Antibody variants against a rotifer C2 domain protein

The target is a C2 domain-containing protein from Bdelloidea, and the sequence here may cover just one domain. The site spans several strands and neighbouring loops, including a leucine-rich loop flanked by positively charged residues.

Target sequence: MSKEHGTLKVTIVEGRHLKDEDIVGKNDAYVEVYLDKDYKQRTKTIRNSNNPKWDEKFTFNLKRDHDDLHLHVYDDDTVGKDSIGSAKIDLRKHDFTKGAYDEWVKLPALLGLRSKGEIHVIIDHHT

The binder is an antibody Fv, starting from: VH: QVQLVQSGAEVKKPGASVKVSCKGSGYTFINNYIHWVRQAPGQRLEWIGEIYFKNGETKYNQKFKGRVTLTVDISASTAYMELSSLRSEDTAVYYCAREDLEKNDMIWGQGTLVTVSS VL: DVVMTQSPLSLPVTPGEPASISCRSSQSLKENLNYSNLNWYLQKPGQSPQLLIYGDWVRFSGVPDRFSGSGSGTDFTLKISRVEAEDVGVYYCMQGVQLPYTFGQGTKVEIK

Predicted complex (target, then binder):
């Protein structure tokens, strides 16, 4: 705990294509962000958009056993089982001494030829 | 609650055709893919093809292209698979499976046994 | 076609013990750095297949958390942390990266 002096700064910038153009309706989307399930943070809900722009920043205390950043995208009228999608970013695979992680992260679909949209995430680590 | 109900078992002679239906209940299929998968006795699952319910667009496993036709009837919430020029190797249980793009969900029909014997 | 190879093909288990099933693909199933397009299905005796895991690690809705998936690129594992009697059946991996979609041979899990 105390020897993990670094902090993880996470920006949930925006989502895109959270629902295929061919599918009727729009999401009231928010993103749940966490390193472990006991401390989750969330964005505000952006209503009636499949391309929401949140631009929200979160700070976490990074511990030695925190390997992944978890994202879970929800439709606000739906809780738990009816999520839009989830993603897991392996923090060990990025060299933060060379700059922040800055990527559009694909949400897993049931089949790879489908699209569930993407979340633009920026992650920086400071000691 | 969503169910897929398939038509009953069929016994066919070599050279004939079979048409299996897959009817949905409880909602519309517009934003769904219907997949067809078969399982011959003691064999692995084998993907045959898919059809997008909204526009009827198909993709086929090339192994079956030329013998298989997938169609939909939107007003009846029903998908069909027709397999022609049947041979004994086509004996299998044929499943339909619905991939819901909106709910990110996959459910399967009960299967239809097609037996091809001379 | 992408060839999917499972091992073991037969897996006798004792209830309460862990179980592990391997699946290897003839080419990468990686979509991005975060997941590969590899699904796990269970076909219980006399039933249609049911989805357990998609995106190599994402547990499908309603699937108990004793099931977990992992892997990268070409080598994948399904784990059951504590096998229950209802877990018997044939497990299939499936690649969803390119047509035709292809399945492994299956792994028959049965109580010994």
């Amino acid at each position: 705990m105390s020897k993990e002096h670094g902090t993880l700064k996470v920006t949930i910038v925006e989502g895109r294509h959270l629902k295929d153009e061919d599918i009727v309706g729009k999401n009231d989307a928010y993103v749940e962000v966490y390193l472990d399930k006991d401390y989750k943070q969330r964005t505000k809900t952006i209503r009636n958009s499949n391309n929401p722009k949140w631009d929200e920043k979160f700070t976490f205390n990074l511990k030695r056993d925190h390997d992944d950043l978890h994202l879970h995208v929800y439709d606000d009228d739906t809780v738990g089982k009816d999520s839009i999608g989830s993603a897991k970013i392996d923090l060990r695979k990025h060299d933060f001494t060379k700059g922040a992680y800055d990527e559009w992260v694909k949400l897993p679909a049931l089949l790879g030829l489908r699209s569930k949209g993407e979340i633009h995430v920026i992650i920086d680590h400071h000691t | 609650q969503v169910q897929l109900v398939q038509s009953g078992a069929e016994v066919k002679k070599p050279g004939a055709s079979v048409k299996v239906s897959c009817k949905g209940s409880g909602y519309t299929f517009i934003n769904n893919y219907i997949h067809w998968v078969r399982q011959a006795p003691g064999q692995r699952l084998e993907w045959i093809g898919e059809i997008y319910f909204k526009n009827g667009e198909t993709k086929y496993n090339q192994k079956f292209k030329g013998r298989v036709t997938l169609t939909v009837d939107i007003s009846a919430s029903t998908a069909y698979m027709e397999l022609s020029s049947l041979r004994s190797e086509d004996t299998a249980v044929y499943y339909c499976a619905r991939e819901d793009l909106e709910k990110n969900d996959m459910i399967w029909g009960q299967g239809t046994l097609v037996t091809v014997s001379s | 076609d992408v060839v999917m190879t499972q091992s073991p093909l037969s897996l006798p288990v004792t209830p309460g013990e862990p179980a592990s099933i391997s699946c290897r693909s003839s080419q990468s199933l990686k979509e991005n750095l975060n997941y590969s397009n590899l699904n796990w299905y269970l076909q219980k005796p006399g039933q249609s297949p049911q989805l357990l895991i998609y995106g190599d690690w994402v547990r499908f809705s309603g699937v108990p958390d004793r099931f977990s998936g992992s892997g990268s690129g070409t080598d994948f594992t399904l784990k059951i942390s504590r096998v229950e009697a209802e877990d018997v059946g044939v497990y299939y991996c499936m690649q969803g990266v390119q047509l035709p979609y292809t399945f492994g041979q299956g792994t028959k899990v049965e109580i010994k």

Numbering runs sequentially along each chain, not by an antibody scheme, and binder residues are marked heavy or light. Every structure and outcome here is computed, and none is measured at the bench. Each candidate is built on and compared with the incumbent, the best design so far, and its mutations carry forward only if it ranks higher.

Is the light Val97Asp variant going to bind the target worse?

Result: No, it is predicted to bind better, and it becomes the incumbent. Both side chains at this CDR-L3 position only graze target Leu113. Elsewhere, heavy His35 and Met106 replace heavy Glu99 against target Leu111, and light Asn34 gains a hydrogen bond to the backbone of target Lys106. The benefit may be indirect, since the aspartate's own contact does not explain it.

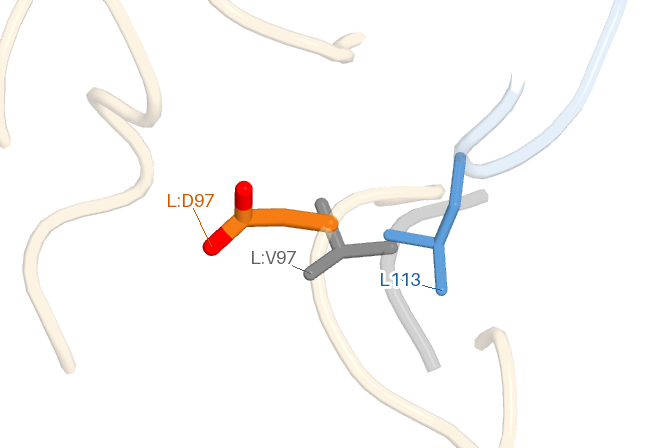
Light Val97Asp beside target Leu113, with the old side chain gray, the new one orange and the target blue. Dashes in these pictures mark polar contacts in a single prediction; a bond that most other predictions lack is treated as absent in the text.

Suppose we introduce light Gly55Ala. What happens to binding?

Result: Predicted binding stays put, and so does the incumbent. The added methyl group in CDR-L2 rests against target Pro108, which glycine hardly reaches. Other contacts come and go, perhaps cancelling any benefit.

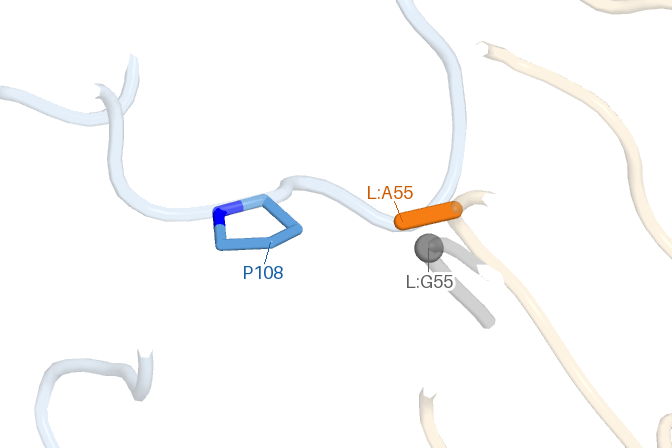
Light Gly55Ala beside target Pro108.

If you tried heavy Asn31Asp, what outcome would you anticipate?

Result: Essentially no change in the prediction, so asparagine stays. These similarly sized residues both touch target Ile23 from CDR-H1. A salt bridge appears between heavy Glu102 and target Lys19 without lifting the candidate.

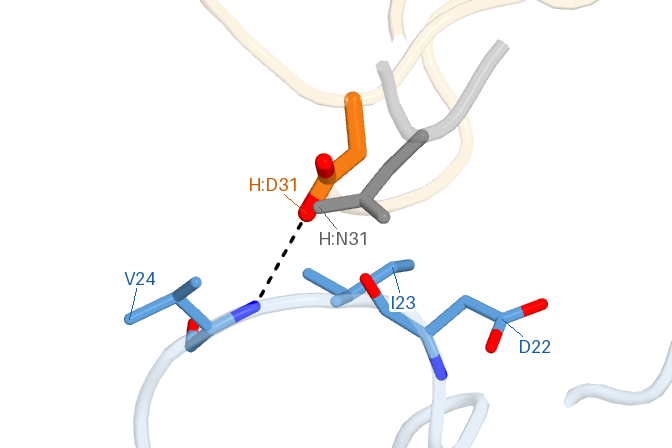
Heavy Asn31Asp with target Asp22, Ile23 and Val24.

Will light Asn32Ser weaken binding?

Result: No, modelled binding improves, and the serine is carried forward. The smaller CDR-L1 residue still lies against target Lys106, and light Glu31 now packs there too. Heavy Glu99 and Leu101 regain contact with target Arg114, although some packing on target Leu111 is lost. Serine may give its neighbours room to settle.

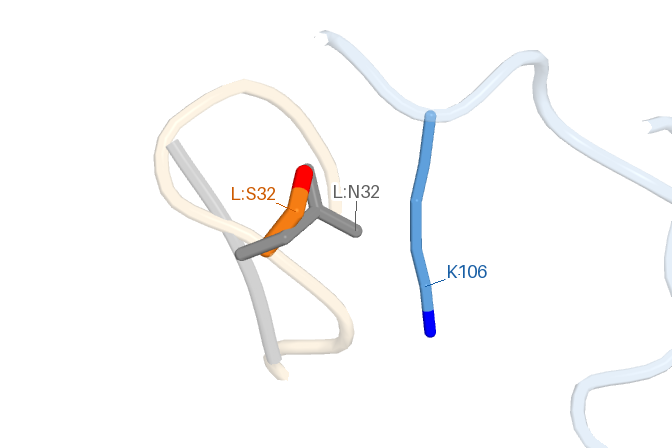
Light Asn32Ser beside target Lys106.

What happens to binding if we introduce light Glu31Asp?

Result: Predicted binding falls sharply. Aspartate keeps the salt bridge to target Lys106 but loses the packing against it. Light Ser32 also leaves that lysine, and light Tyr35 leaves target Leu107 and Pro108. With the charge unchanged, glutamate's extra methylene seems to be what lets CDR-L1 sit well.

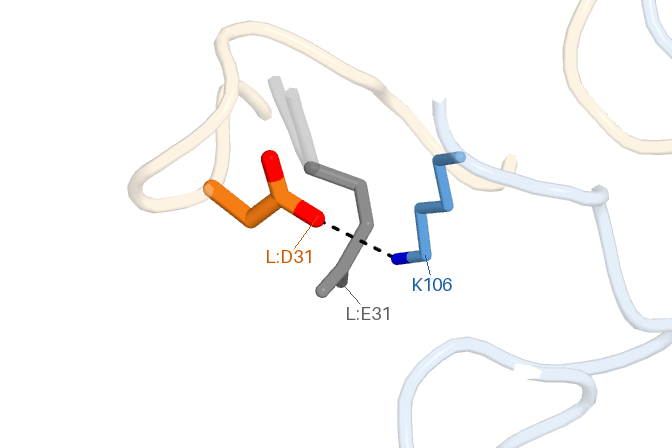
Light Glu31Asp beside target Lys106, with the old binder laid onto the new pose.

What would you expect from heavy Glu50Asp?

Result: A decline in computed binding. Glutamate in CDR-H2 forms a salt bridge with target Arg114, whereas aspartate has no lasting contact, probably for lack of reach. The arginine also loses packing from heavy Glu99 and Leu101 and ends up near the like charge of heavy Lys59.

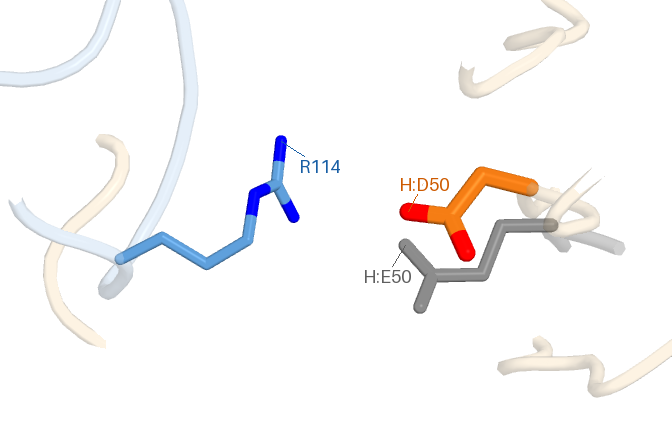
Heavy Glu50Asp beside target Arg114.

Is a candidate combining heavy Leu101Ile with light Leu33Lys/Phe60His/Gly96Ser going to bind worse?

Result: No, better in the prediction, and all four mutations enter the incumbent. Light Lys33 forms a salt bridge with target Glu103, which leucine only brushes. Light Ser96 keeps glycine's backbone hydrogen bond with target Gly112, adds another to that backbone and packs against target Leu111. Heavy Ile101 repeats leucine's contacts with target Ile23, Arg114 and Lys116, while light position 60 makes no steady contact either way. The lysine and serine are plausible contributors, but neither is tested alone.

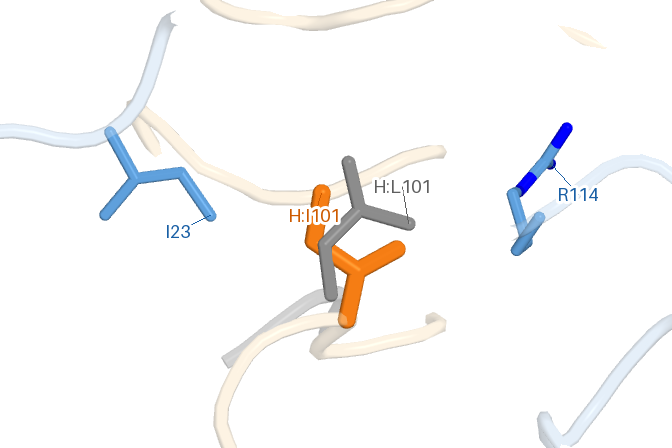
Heavy Leu101Ile with target Ile23 and Arg114.

Suppose we introduce heavy Asn31Asp/Tyr33Leu/Asn104Asp with light Trp57Phe. How does binding respond?

Result: Modelled binding decreases greatly. Heavy positions 31 and 33 let go of target Ile23 and Arg114 respectively, and that arginine loses its salt bridges to heavy Glu50 and Glu99. Light Phe57 trades target Ser86 for Pro108, and heavy Asp104 gains a salt bridge to target Lys116. Disruption around the arginine is a likely cause, though no single mutation can be blamed.

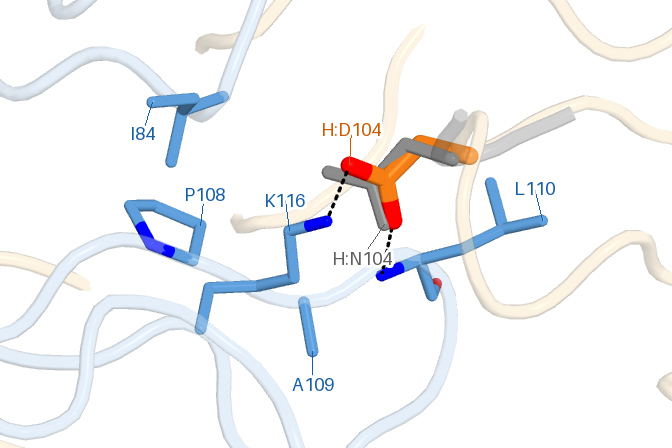
Heavy Asn104Asp with target Ile84, Pro108, Ala109, Leu110 and Lys116.

If you tried light Tyr101Pro, what would you anticipate?

Result: A large predicted decline. The CDR-L3 tyrosine lies against target Leu111 and Leu113, while proline merely skims the latter. Heavy Asn104 also loses its hydrogen bond to the backbone of target Leu110. Proline removes a broad aromatic surface and may distort the binder's loop as well.

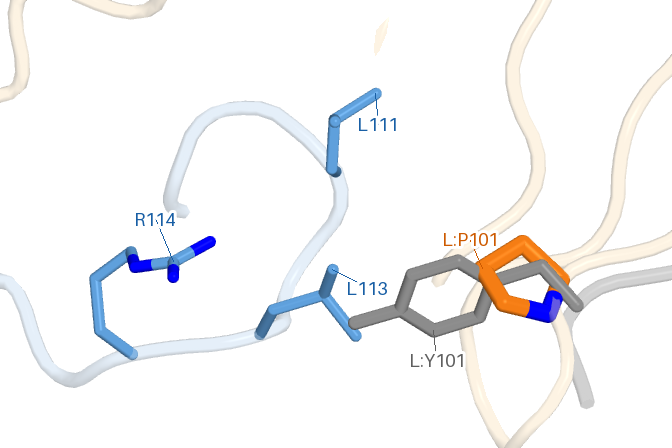
Light Tyr101Pro with target Leu111, Leu113 and Arg114.

Does the light Asn37Leu variant bind worse?

Result: Yes, it is predicted to. Both residues touch target Gly112 from CDR-L1, but packing is lost between light Glu31 and target Lys106, and between light Tyr101 and target Leu113. A bulkier, nonpolar group here may nudge the target loop out of place.

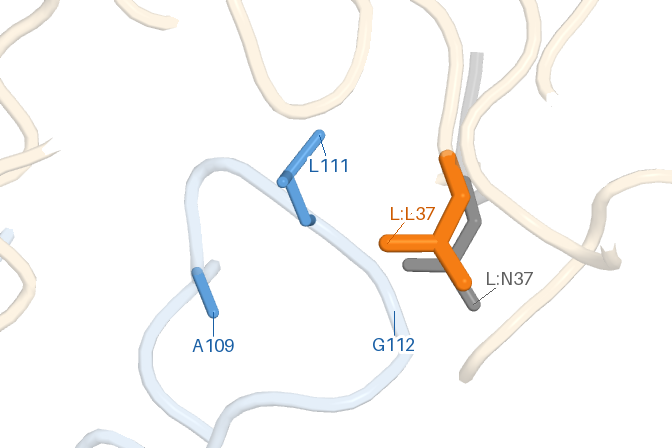
Light Asn37Leu with target Ala109, Leu111 and Gly112.

What happens when we introduce heavy Tyr33Gln together with light Ser32Tyr/Tyr54Gln/Ser96Asp?

Result: Expected binding drops steeply. The candidate cannot be placed reliably on the target, so its contacts are unknown. In the incumbent, heavy Tyr33 meets target Arg114, light Ser32 grazes target Lys106, light Tyr54 covers target Pro108 to Leu110, and light Ser96 bonds to target Gly112. Removing two contacting rings and putting a charge beside a hydrophobic loop could both hurt, but the effects cannot be separated.

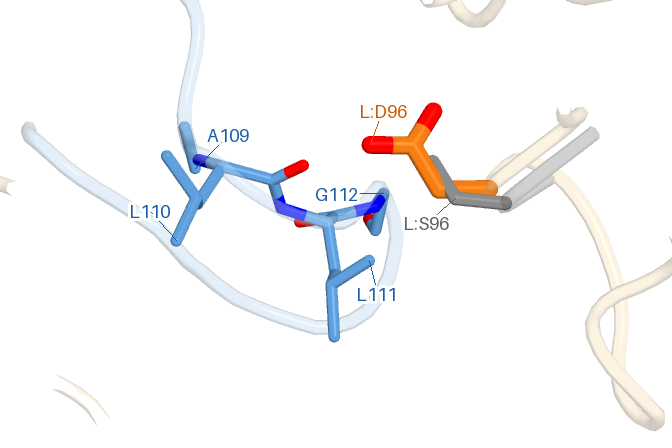
Light Ser96Asp with target Ala109 to Gly112, the variant laid onto the earlier design's pose.

What outcome would you expect from light Tyr101Val?

Result: A decline in modelled binding. Valine holds neither of the tyrosine's partners, target Leu111 and Leu113. Taken with the still poorer proline, this suggests that hydrophobicity is not enough and that the ring's reach matters.

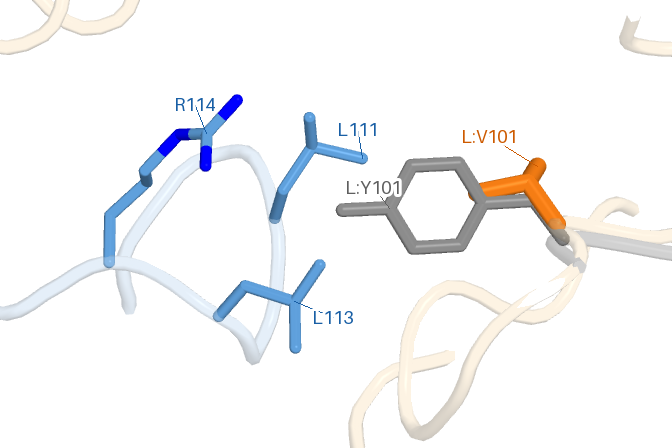
Light Tyr101Val with target Leu111, Leu113 and Arg114.

Is light Trp57Asn going to make binding worse?

Result: Yes, predicted binding is weaker. The CDR-L2 tryptophan spans target Ser86, Ala87 and Lys88, while asparagine reaches only the lysine. A new hydrogen bond from light Asn34 to target Tyr101 apparently cannot replace a broad ring lying along a strand.

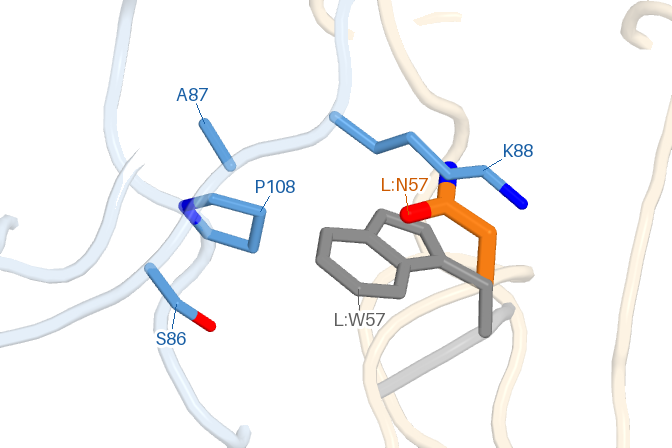
Light Trp57Asn with target Ser86, Ala87, Lys88 and Pro108.

Say we introduce heavy Asn104Leu. What does binding do?

Result: Computed binding holds level, and the incumbent remains. Leucine in CDR-H3 gives up the hydrogen bond to the backbone of target Leu110, but still touches that residue and target Lys116, and adds target Ala109. Extra nonpolar contact may offset the lost hydrogen bonding.

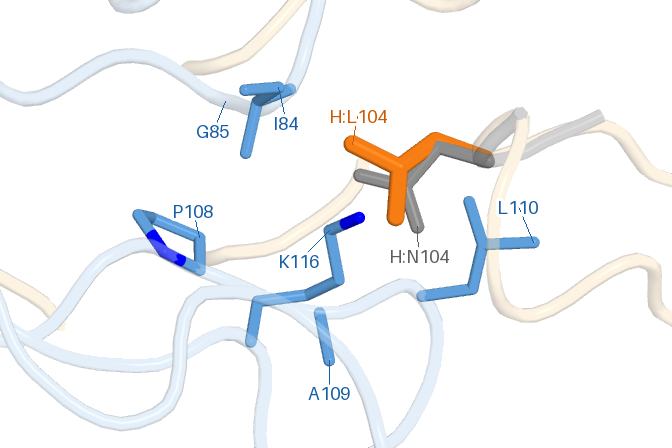
Heavy Asn104Leu with target residues including Ala109, Leu110 and Lys116.

If you tried light Val58Met, what would you foresee?

Result: A steep decline in the prediction. Both CDR-L2 residues sit against target Pro108, and while light Trp57 loses target Ser86, other contacts appear elsewhere. The longer, flexible methionine may fit less well, but the contacts do not explain so large an effect.

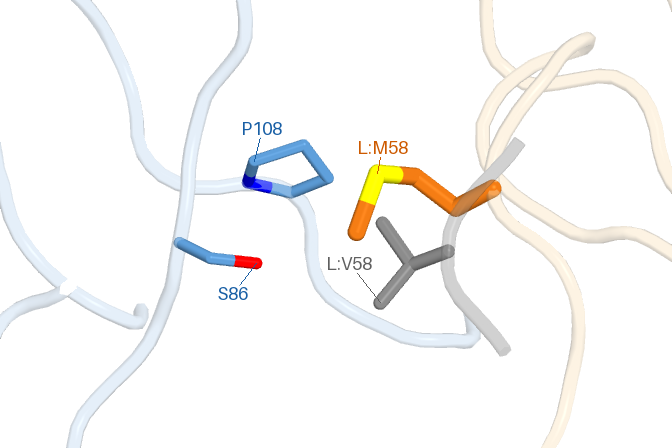
Light Val58Met with target Ser86 and Pro108.

Will heavy Tyr33Leu/Glu99Ala/Asn104Asp with light Leu99Pro bind less well?

Result: Yes, modelled binding is worse. Heavy Leu33 and Ala99 meet the target's leucine-rich loop in place of target Arg114, which loses both salt bridges. Heavy Asp104 only brushes target Leu110 and Lys116, and light Pro99 loses target Leu113. Releasing the arginine again accompanies a decline, though the four mutations are not separated.

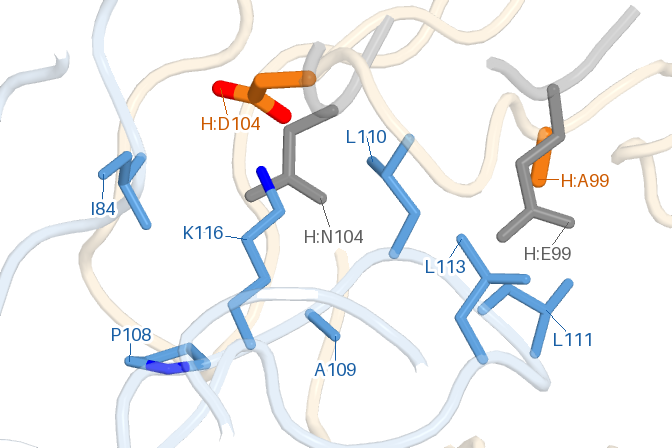
Heavy Glu99Ala/Asn104Asp with target residues including Leu110, Leu111, Leu113 and Lys116.

Suppose we introduce light Ser96Trp. What happens to binding?

Result: Predicted binding decreases greatly. Tryptophan touches the whole stretch from target Ala109 to Gly112, but forfeits both hydrogen bonds to that glycine. Other binder residues lose packing against target Lys106, Leu110 and Arg114. Since glycine and serine both fit here, the large ring probably crowds the interface.

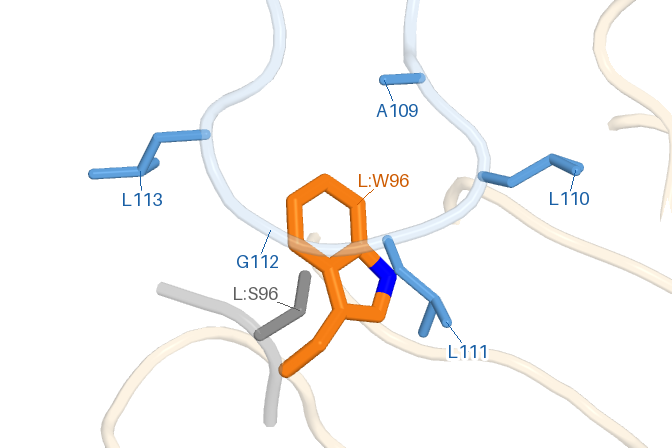
Light Ser96Trp with target Ala109 to Leu113.

The best design overall carries heavy Leu101Ile and light Asn32Ser/Leu33Lys/Phe60His/Gly96Ser/Val97Asp. It is predicted to bind far better than the start, and its interface is modelled with confidence.

Its sequence: VH: QVQLVQSGAEVKKPGASVKVSCKGSGYTFINNYIHWVRQAPGQRLEWIGEIYFKNGETKYNQKFKGRVTLTVDISASTAYMELSSLRSEDTAVYYCAREDIEKNDMIWGQGTLVTVSS VL: DVVMTQSPLSLPVTPGEPASISCRSSQSLKESKNYSNLNWYLQKPGQSPQLLIYGDWVRHSGVPDRFSGSGSGTDFTLKISRVEAEDVGVYYCMQSDQLPYTFGQGTKVEIK

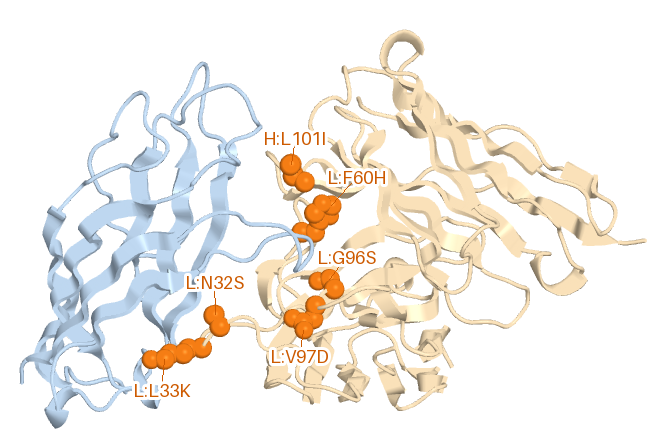
The final complex, with the target pale blue, the binder pale orange and side chains that differ from the start as orange spheres.

So what does this target want from a binder? Around its loop from Pro108 to Leu113, the predictions favor broad nonpolar surfaces combined with hydrogen bonds to the backbone. Light Tyr101 and the framework residue light Tyr54 supply rings, compact light Val58 meets the proline, and light Asn37 and a small residue at light 96 sit beside target Gly112. Light Trp57 covers the neighbouring strand.

At the charged flanks, they favor acids with enough reach: light Glu31 for target Lys106, and heavy Glu50 for target Arg114. Heavy Glu99 and Tyr33 also hold that arginine, and light Lys33 pairs with target Glu103, though the evidence for these three comes from combined mutations. Light Ser32 and Asp97 are each favored individually, apparently through indirect effects, while heavy 31, heavy 104 and light 55 tolerate the single changes tried.

The predictions argue against shortening the bridging glutamates, shrinking the aromatics at light 57 and 101, and adding large side chains at light 37, 58 or 96. A residue that keeps its charge, or touches more of the target, can still make a poorer predicted binder.